# Designing a nanobody against a RelE/ParE family toxin

The target is a RelE/ParE family toxin from a type II toxin-antitoxin system of a Hyphomicrobiales bacterium.

Target sequence: MKVVLHPGVRSDLESILEWLASERPAAIEPLLRHIDEAIARLSAWPGVAPPVEFGSDIRVVALTRHPYRIFYRVARDAIQILHIRHTSRAPWEGGR

Starting nanobody: QVQLQESGGGLVQAGGSLRLSCAASGTIFRVAIMGWYRQAPGKEREFVAAIRRLVSTDYADSVKGRFTISRDNAKNTVYLQMNSLKPEDTAVYYCAVGDGFGLGRIYEAYWGQGTQVTVSS

Predicted complex (target, then binder):
């Protein structure tokens, strides 16, 4: 499936990479690789992760070795990546 | 809006060198990937090299050790130094800028018009 990045992803990445460059620079390359691999899996298997809540069209997948989650939506012909957020950040409030 | 202009292509003998340039105009966000892709006749466009403006570089296995990507942030320009060129490097080389995580995948890219590189044996 086609992958589309929502504008919020760019802002998320800017914040994440700036913080890691200061605090844990060695984690940058592994994180980027694992995000890329996770998105590739979502492109192949769009329904692999559960909705954030019953009836929501927003799904969440946690990265295995990083404290980050990918929020996404399955559209007709594309996977829309909505946000990449740290697990300790405020919960997603829903897609409406 | 970003506009990209490639230059530096041409005809060269095998073993020779070329330096490609990609000048970007317009706004480029801080975490943008800028990269080079190539397309030979009858083949799909393939990744060659990429650089993220803040952090790192990556290369296709087929060009590692022969090609070097670099940047001049003051000029919004990315360079591809191509050494030890082989006939299989013959292609149209495209510059791109866009979003991404791993350097080999680029999303929502703006593309240049391309510059021809021809390597004769």
């Amino acid at each position: 499936m086609k992958v589309v990045l929502h504008p919020g992803v760019r802002s998320d990445l800017e914040s994440i990479l700036e913080w890691l460059a200061s605090e844990r620079p060695a984690a940058i390359e592994p994180l980027l690789r694992h995000i890329d691999e996770a998105i590739a899996r979502l492109s192949a298997w769009p329904g692999v992760a559960p909705p954030v809540e019953f009836g929501s069209d927003i799904r969440v997948v946690a990265l295995t070795r990083h404290p980050y989650r990918i929020f996404y939506r399955v559209a007709r012909d594309a996977i829309q990546i909505l946000h990449i957020r740290h697990t300790s950040r405020a919960p997603w409030e829903g897609g409406r | 809006q970003v506009q990209l202009q490639e230059s530096g292509g041409g005809l060269v003998q095998a073993g020779g060198s070329l330096r490609l340039s990609c000048a970007a105009s317009g706004t480029i966000f801080r975490v943008a990937i800028m990269g080079w892709y190539r397309q030979a006749p009858g083949k799909e466009r393939e990744f060659v090299a990429a650089i993220r403006r803040l952090v790192s570089t990556d290369y296709a296995d087929s060009v590692k050790g022969r090609f070097t990507i670099s940047r001049d942030n003051a000029k919004n320009t990315v360079y591809l130094q191509m050494n030890s060129l082989k006939p299989e490097d013959t292609a149209v080389y495209y510059c791109a800028v866009g979003d991404g995580f791993g350097l080999g995948r680029i999303y929502e890219a703006y593309w240049g018009q391309g510059t021809q590189v021809t390597v004769s044996s």

The target site combines helical residues, including Arg10, Leu13, Glu14 and Asp36, with strand residues Lys2 to Leu5 and Ile84. Nanobody numbering is sequential along the chain, and CDR1, CDR2 and CDR3 are its binding loops.

All structures and outcomes here are computed predictions, with no assay behind them. Each trial mutates the parent sequence, meaning the best design so far, and is compared with it.

## The loops facing the helices

Problem 1. What is the effect of serine in place of the binder's Arg30, in CDR1?

Solution. Predicted affinity falls sharply. Arg30 forms a salt bridge with target Glu18, which a short, neutral serine cannot reproduce. The variant has no reliable pose, however, so the cause remains uncertain.

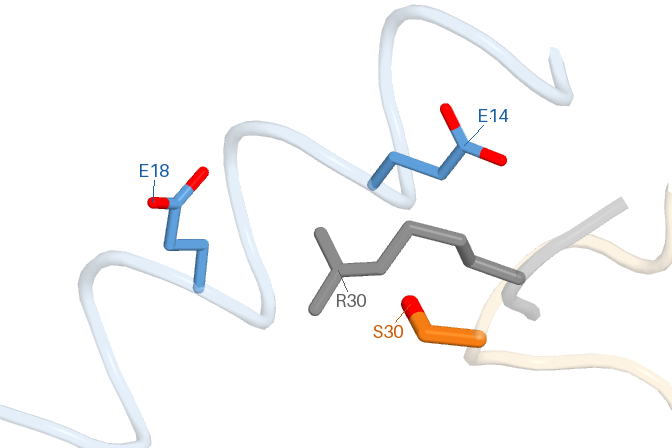
Serine in place of Arg30 near Glu14 and Glu18, with the old side chain gray, the new one orange and target residues blue. Throughout, dashed lines are the polar contacts of just the one model drawn; the text counts only contacts that most of the models share.

Problem 2. How does CDR3 respond to valine in place of Phe101 and tryptophan in place of Tyr107?

Solution. The predicted effect is strongly negative, and no dependable pose emerges. Phe101 lies in a hydrophobic patch that includes target Leu5, Val9, Leu13, Ile35, Ile39 and Ile84, while Tyr107 rests on Val3 and Leu5. Valine may underfill the patch or tryptophan may crowd the strand; this trial cannot separate them.

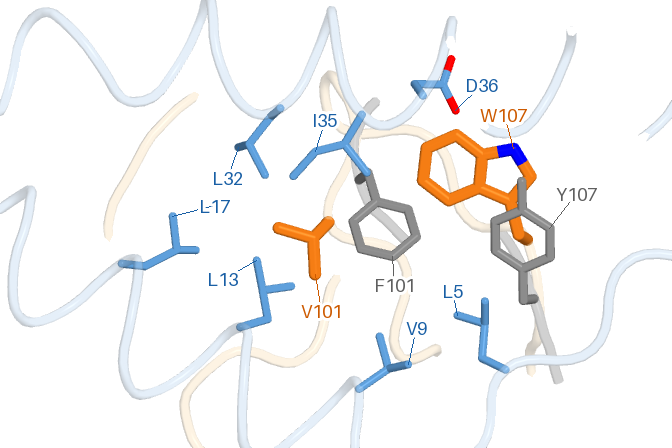
Valine 101 and tryptophan 107 laid onto the parent's pose, near target Leu5, Leu13 and Ile35.

Problem 3. What follows from serine in place of both Phe29 and Arg30 in CDR1?

Solution. Predicted affinity is essentially unchanged, and the parent stays. Ser29 keeps phenylalanine's contact with target Arg10 and adds a hydrogen bond to Glu14. Ser30 gives up the Glu18 salt bridge and only grazes Glu14. Ser29 appears to offset the penalty seen in trial 1.

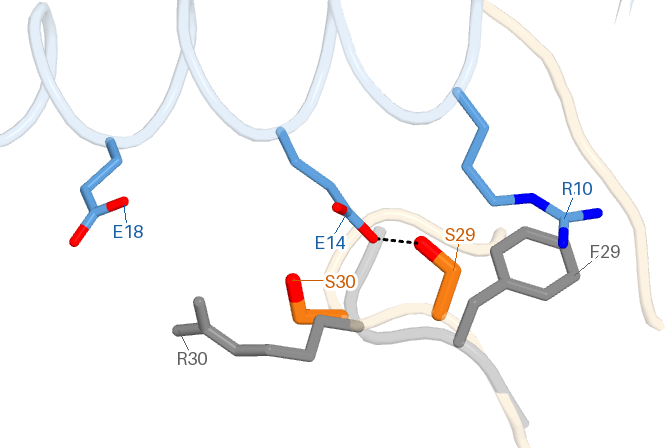
Serines in place of Phe29 and Arg30, with target Arg10, Glu14 and Glu18.

Problem 4. What about serine in place of Arg30 with lysine in place of Asp58, in CDR2?

Solution. This is a better predicted binder, and both mutations are carried forward. Ser30 trades the Glu18 salt bridge for a hydrogen bond to target Glu14. Target Asp36 gains a hydrogen bond from the binder's Gly102 backbone, while losing its contact with Phe101 and its salt bridge with Arg105. Since Ser30 alone fares badly, Lys58 seems to matter, but the contacts do not show why: neither residue at 58 steadily touches the target.

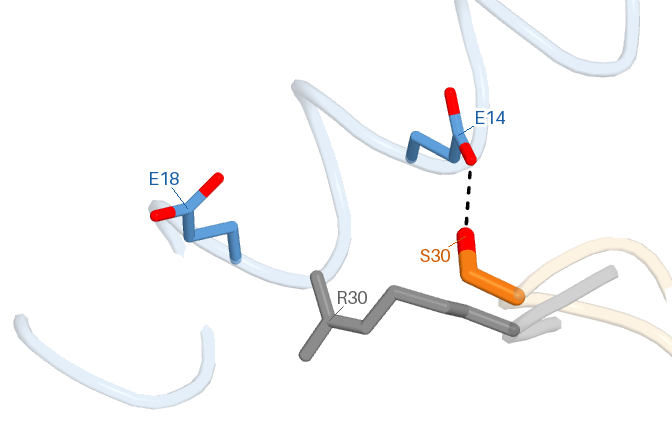
Serine in place of Arg30, shown with target Glu14 and Glu18.

## Along CDR3

Problem 5. Does methionine in place of the binder's Ile106 make a difference?

Solution. The predicted effect is negative. Neither side chain makes lasting contact with the target, and the binder's Asp99 even gains a contact with target Leu5. The contacts leave the decline unexplained.

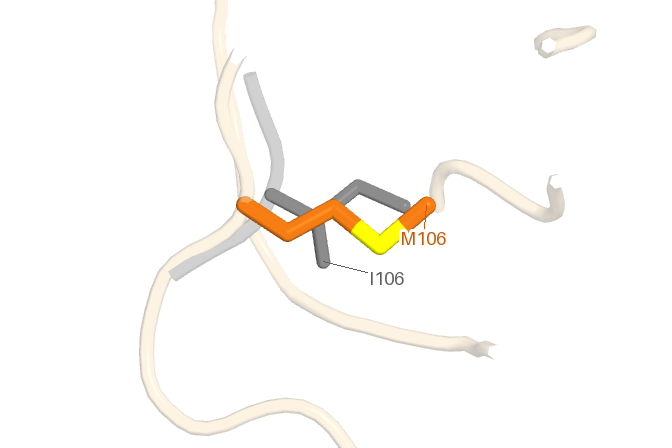
Methionine in place of Ile106, with no target residue close enough to draw.

Problem 6. How does the binder fare with serine in place of Asp99 and threonine in place of Gly102?

Solution. It is a much poorer predicted binder and cannot be placed with confidence. In the parent, Asp99 pairs with target Arg10 and the Gly102 backbone bonds to Asp36. Serine removes a complementary charge and threonine restricts the backbone, so either could be responsible.

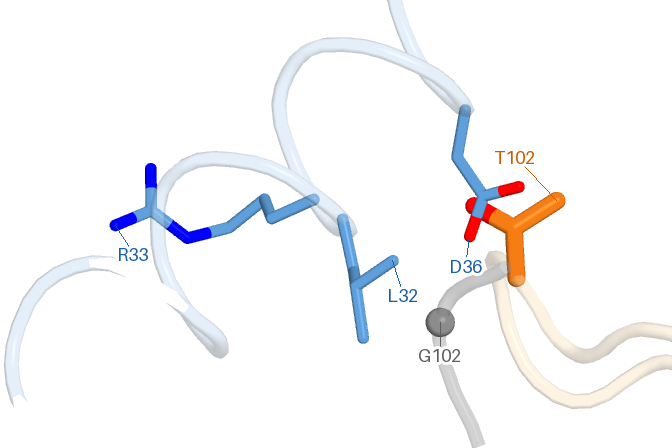
Threonine in place of Gly102, laid onto the parent's pose beside target Leu32, Arg33 and Asp36.

Problem 7. What does phenylalanine in place of the binder's Gly102 do?

Solution. Predicted affinity falls steeply, leaving no trustworthy pose. Glycine has no side chain and adopts backbone angles that other residues resist. The close approach to target Asp36 may depend on that small size or flexibility.

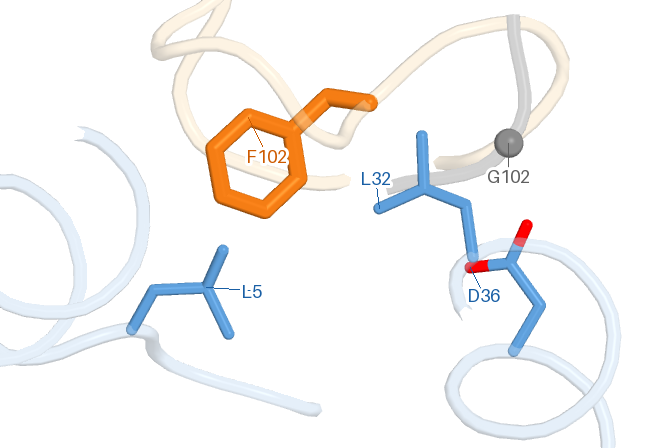
Phenylalanine in place of Gly102, laid onto the parent's pose near target Leu5, Leu32 and Asp36.

## CDR2 and CDR1

Problem 8. What happens with leucine in place of the binder's Arg52, in CDR2?

Solution. The predicted effect is heavily negative, and the pose is unresolved. Arg52 lies against target Leu17, which might seem a natural partner for leucine. Arginine's reach or charge may matter more, though that one contact cannot settle it.

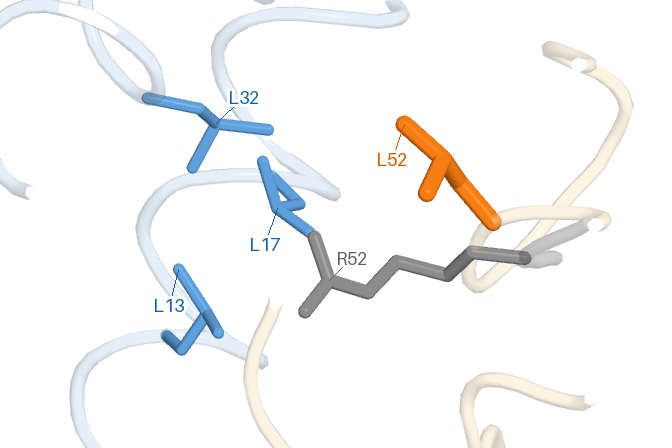
Leucine in place of Arg52, laid onto the parent's pose near target Leu13, Leu17 and Leu32.

Problem 9. With Ser30 and Lys58 present, what comes of serine in place of Phe29?

Solution. Predicted affinity rises, and Ser29 joins the parent sequence. Serine still touches target Arg10, and the gains appear in CDR3: Tyr107 hydrogen-bonds to target Asp36 and meets Ile39, while Glu108 settles against Val4. A small polar residue in CDR1 may let the whole nanobody seat itself better.

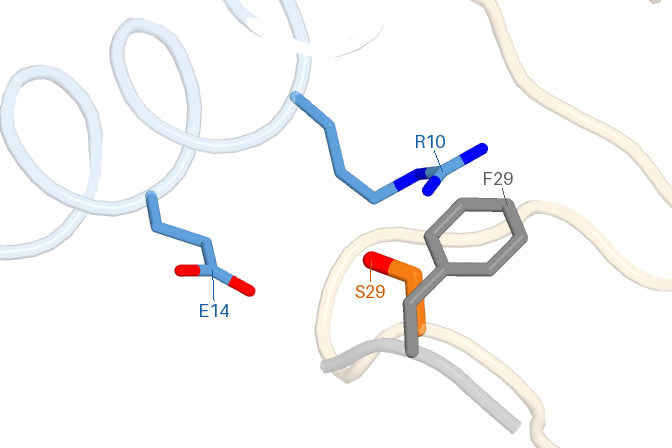
Serine in place of Phe29, with target Arg10 and Glu14.

## The hydrophobic patch and its borders

Problem 10. What is the result of proline in place of the binder's Phe101?

Solution. The variant is a far poorer predicted binder, with no convincing pose. Phe101 now nestles among target Leu5, Val9, Leu13, Leu32, Ile35, Ile39 and Ile84. Proline probably cannot span this patch, and it also constrains the loop.

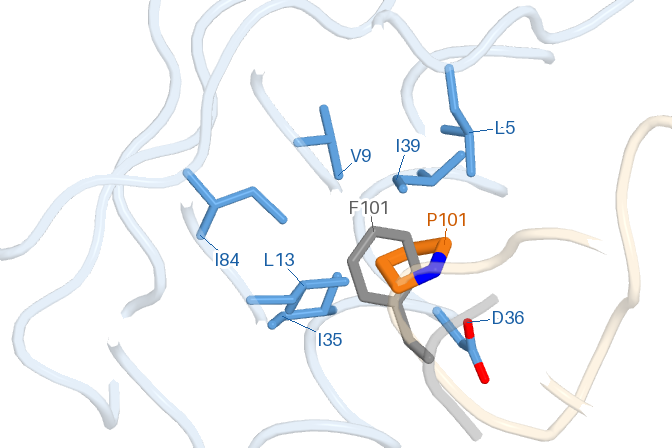
Proline in place of Phe101, among target residues including Leu5, Leu13, Ile35 and Ile84.

Problem 11. How does aspartate in place of Glu108, in CDR3, compare?

Solution. Predicted affinity falls. Glu108 forms a salt bridge with target Lys2 and lies against Val4, whereas aspartate only brushes Leu5. The charge is the same, so the missing carbon likely costs the necessary reach. Tyr107 also loses target Ile39, and new CDR1 contacts, Ser29 with Glu14 and Val31 with Leu17, do not compensate.

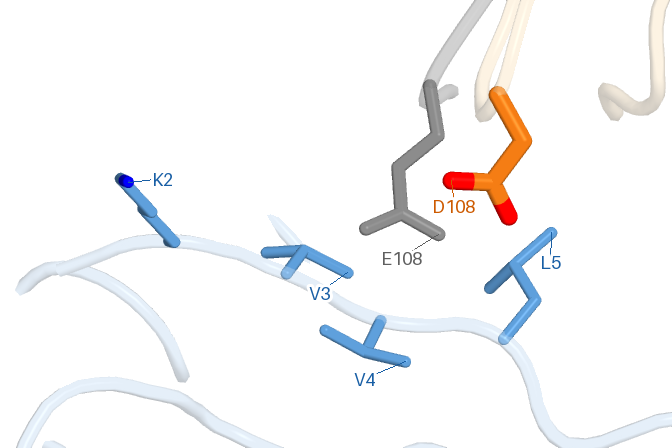
Aspartate in place of Glu108, beside target Lys2, Val3, Val4 and Leu5.

Problem 12. What do isoleucine in place of Val31 and leucine in place of Phe101 do together?

Solution. Their predicted effect is strongly negative, and no firm pose is found. The binder's Val31 fits against target Leu13 and Glu14, where isoleucine adds bulk. Leucine at 101 offers the hydrophobic patch less surface than the ring does. Either change could spoil the fit.

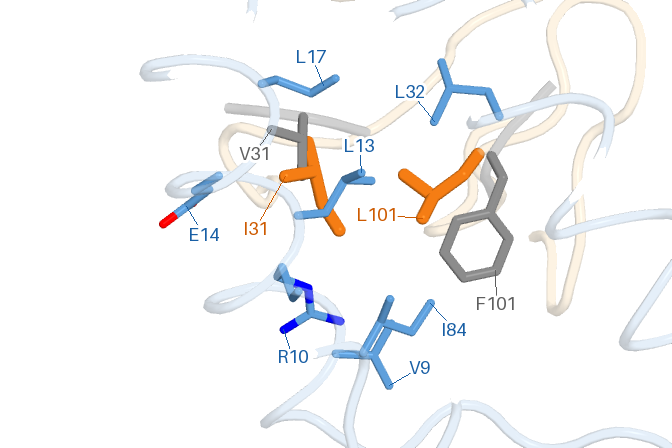
Isoleucine 31 and leucine 101 laid onto the parent's pose, near target Val9, Leu13, Glu14 and Ile84.

## The CDR1 loop

Problem 13. How does the binder respond to glutamine in place of Ser29 and arginine in place of Val31?

Solution. Predicted affinity falls a long way. Gln29 hydrogen-bonds to target Arg10, where serine simply rests, and Arg31 forms a salt bridge with Glu14 but loses valine's contact with Leu13. The added polar bonds may not repay the extra bulk and lost hydrophobic contact, though neither mutation is isolated.

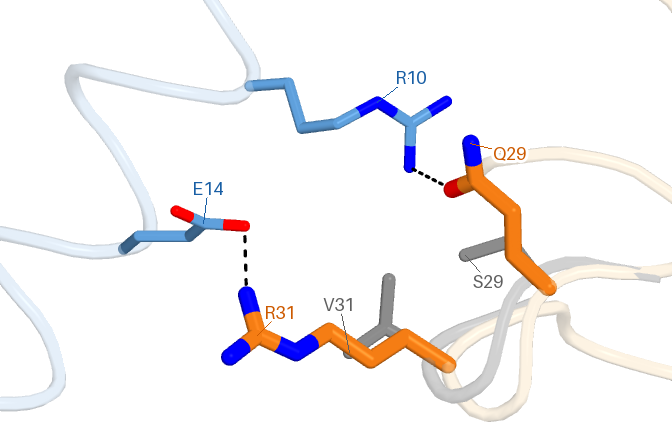
Glutamine 29 and arginine 31 with target Arg10 and Glu14, the old binder laid onto the new pose.

Problem 14. What changes with alanine in place of the binder's Ser29?

Solution. This is a much poorer predicted binder. Alanine still touches target Arg10, while Glu108 loses Val4 and Phe101 regains Asp36. Small size alone is evidently insufficient, and serine's hydroxyl may help position the loop, but these modest shifts hardly explain so large a drop.

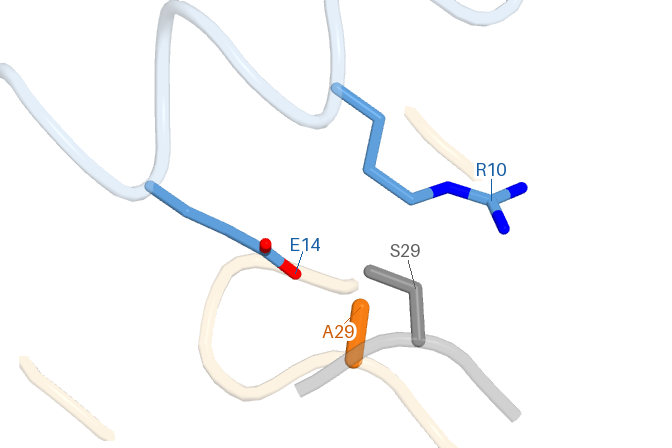
Alanine in place of Ser29, with target Arg10 and Glu14.

## CDR3 and CDR1 side chains

Problem 15. What is the outcome of isoleucine in place of the binder's Phe101?

Solution. The predicted effect is severely negative, with no credible pose. Isoleucine is hydrophobic but smaller and branched. Like every replacement tried here, it lacks the broad ring that seems to span the target's patch from Leu5 to Leu32.

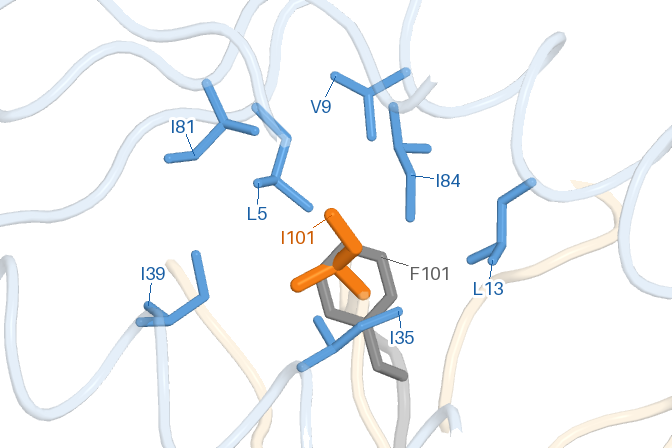
Isoleucine in place of Phe101, among target residues including Leu5, Leu13, Ile39 and Ile84.

Problem 16. How does lysine in place of the binder's Gly102 fare?

Solution. Predicted affinity falls greatly, and the pose is undetermined. Lysine could in principle pair with target Asp36, which the glycine backbone engages. Its similar outcome to phenylalanine suggests that room or backbone shape matters more than charge.

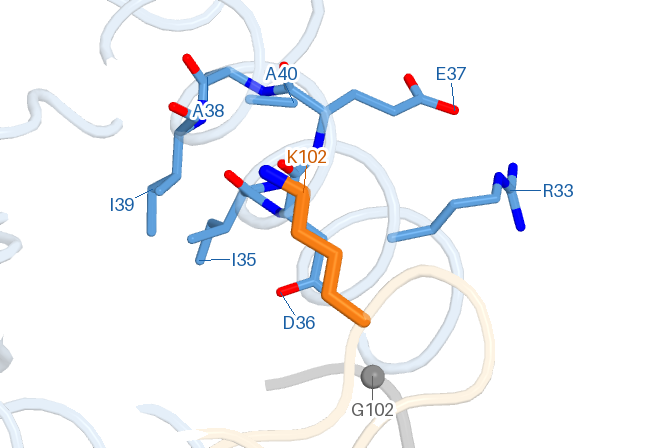
Lysine in place of Gly102, laid onto the parent's pose near target Arg33, Asp36 and Glu37.

Problem 17. What follows from histidine in place of Ser30 with aspartate in place of Glu108?

Solution. The pair gives a poorer predicted binder. His30 leans on target Glu14 without serine's hydrogen bond, and Asp108 again loses Lys2 and Val4. Tyr107 loses its Asp36 bond and Ile39 contact, while Ser29 gains Glu14 and Val31 gains Leu17. Asp108 alone already lowers predicted affinity, so histidine's share is unclear.

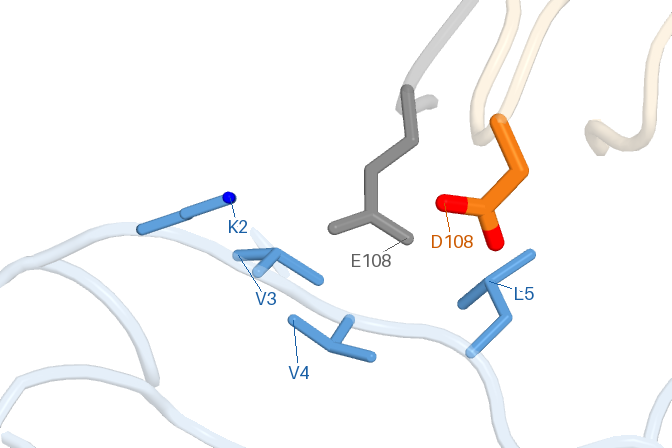
Aspartate in place of Glu108, shown with target Lys2 to Leu5.

## What this target wants from a binder

The best design comes from trial 9 and carries Ser29, Ser30 and Lys58. It is a far better predicted binder than the start, with a moderately confident modelled interface.

Final nanobody: QVQLQESGGGLVQAGGSLRLSCAASGTISSVAIMGWYRQAPGKEREFVAAIRRLVSTKYADSVKGRFTISRDNAKNTVYLQMNSLKPEDTAVYYCAVGDGFGLGRIYEAYWGQGTQVTVSS

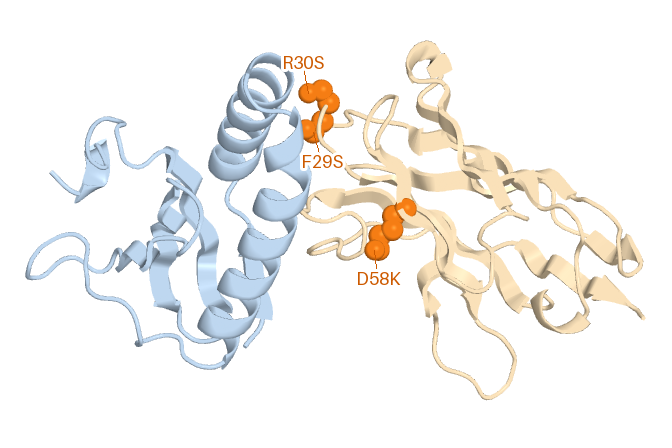
The final complex, with the target pale blue, the binder pale orange and side chains that differ from the start as orange spheres.

In CDR3, the predictions favor phenylalanine at 101 to fill the target's hydrophobic patch, glycine at 102 for a backbone bond to Asp36, and glutamate at 108 to reach Lys2. The binder's Asp99 pairs with target Arg10, and Tyr107 links Val3, Leu5, Ile39 and Asp36, though neither is mutated alone.

In CDR1, they favor compact residues: serine at 29 against target Arg10, serine at 30 bonding to Glu14, and valine at 31 against Leu13, the last tested only in paired mutations. Ser30 helps only in designs that also carry Lys58.

The predictions argue against smaller, nonaromatic residues at binder position 101, added side chains at 102, a shorter acid at 108 and alanine at 29. They also disfavor leucine at 52 and methionine at 106, so residues with little direct contact cannot be assumed free to change.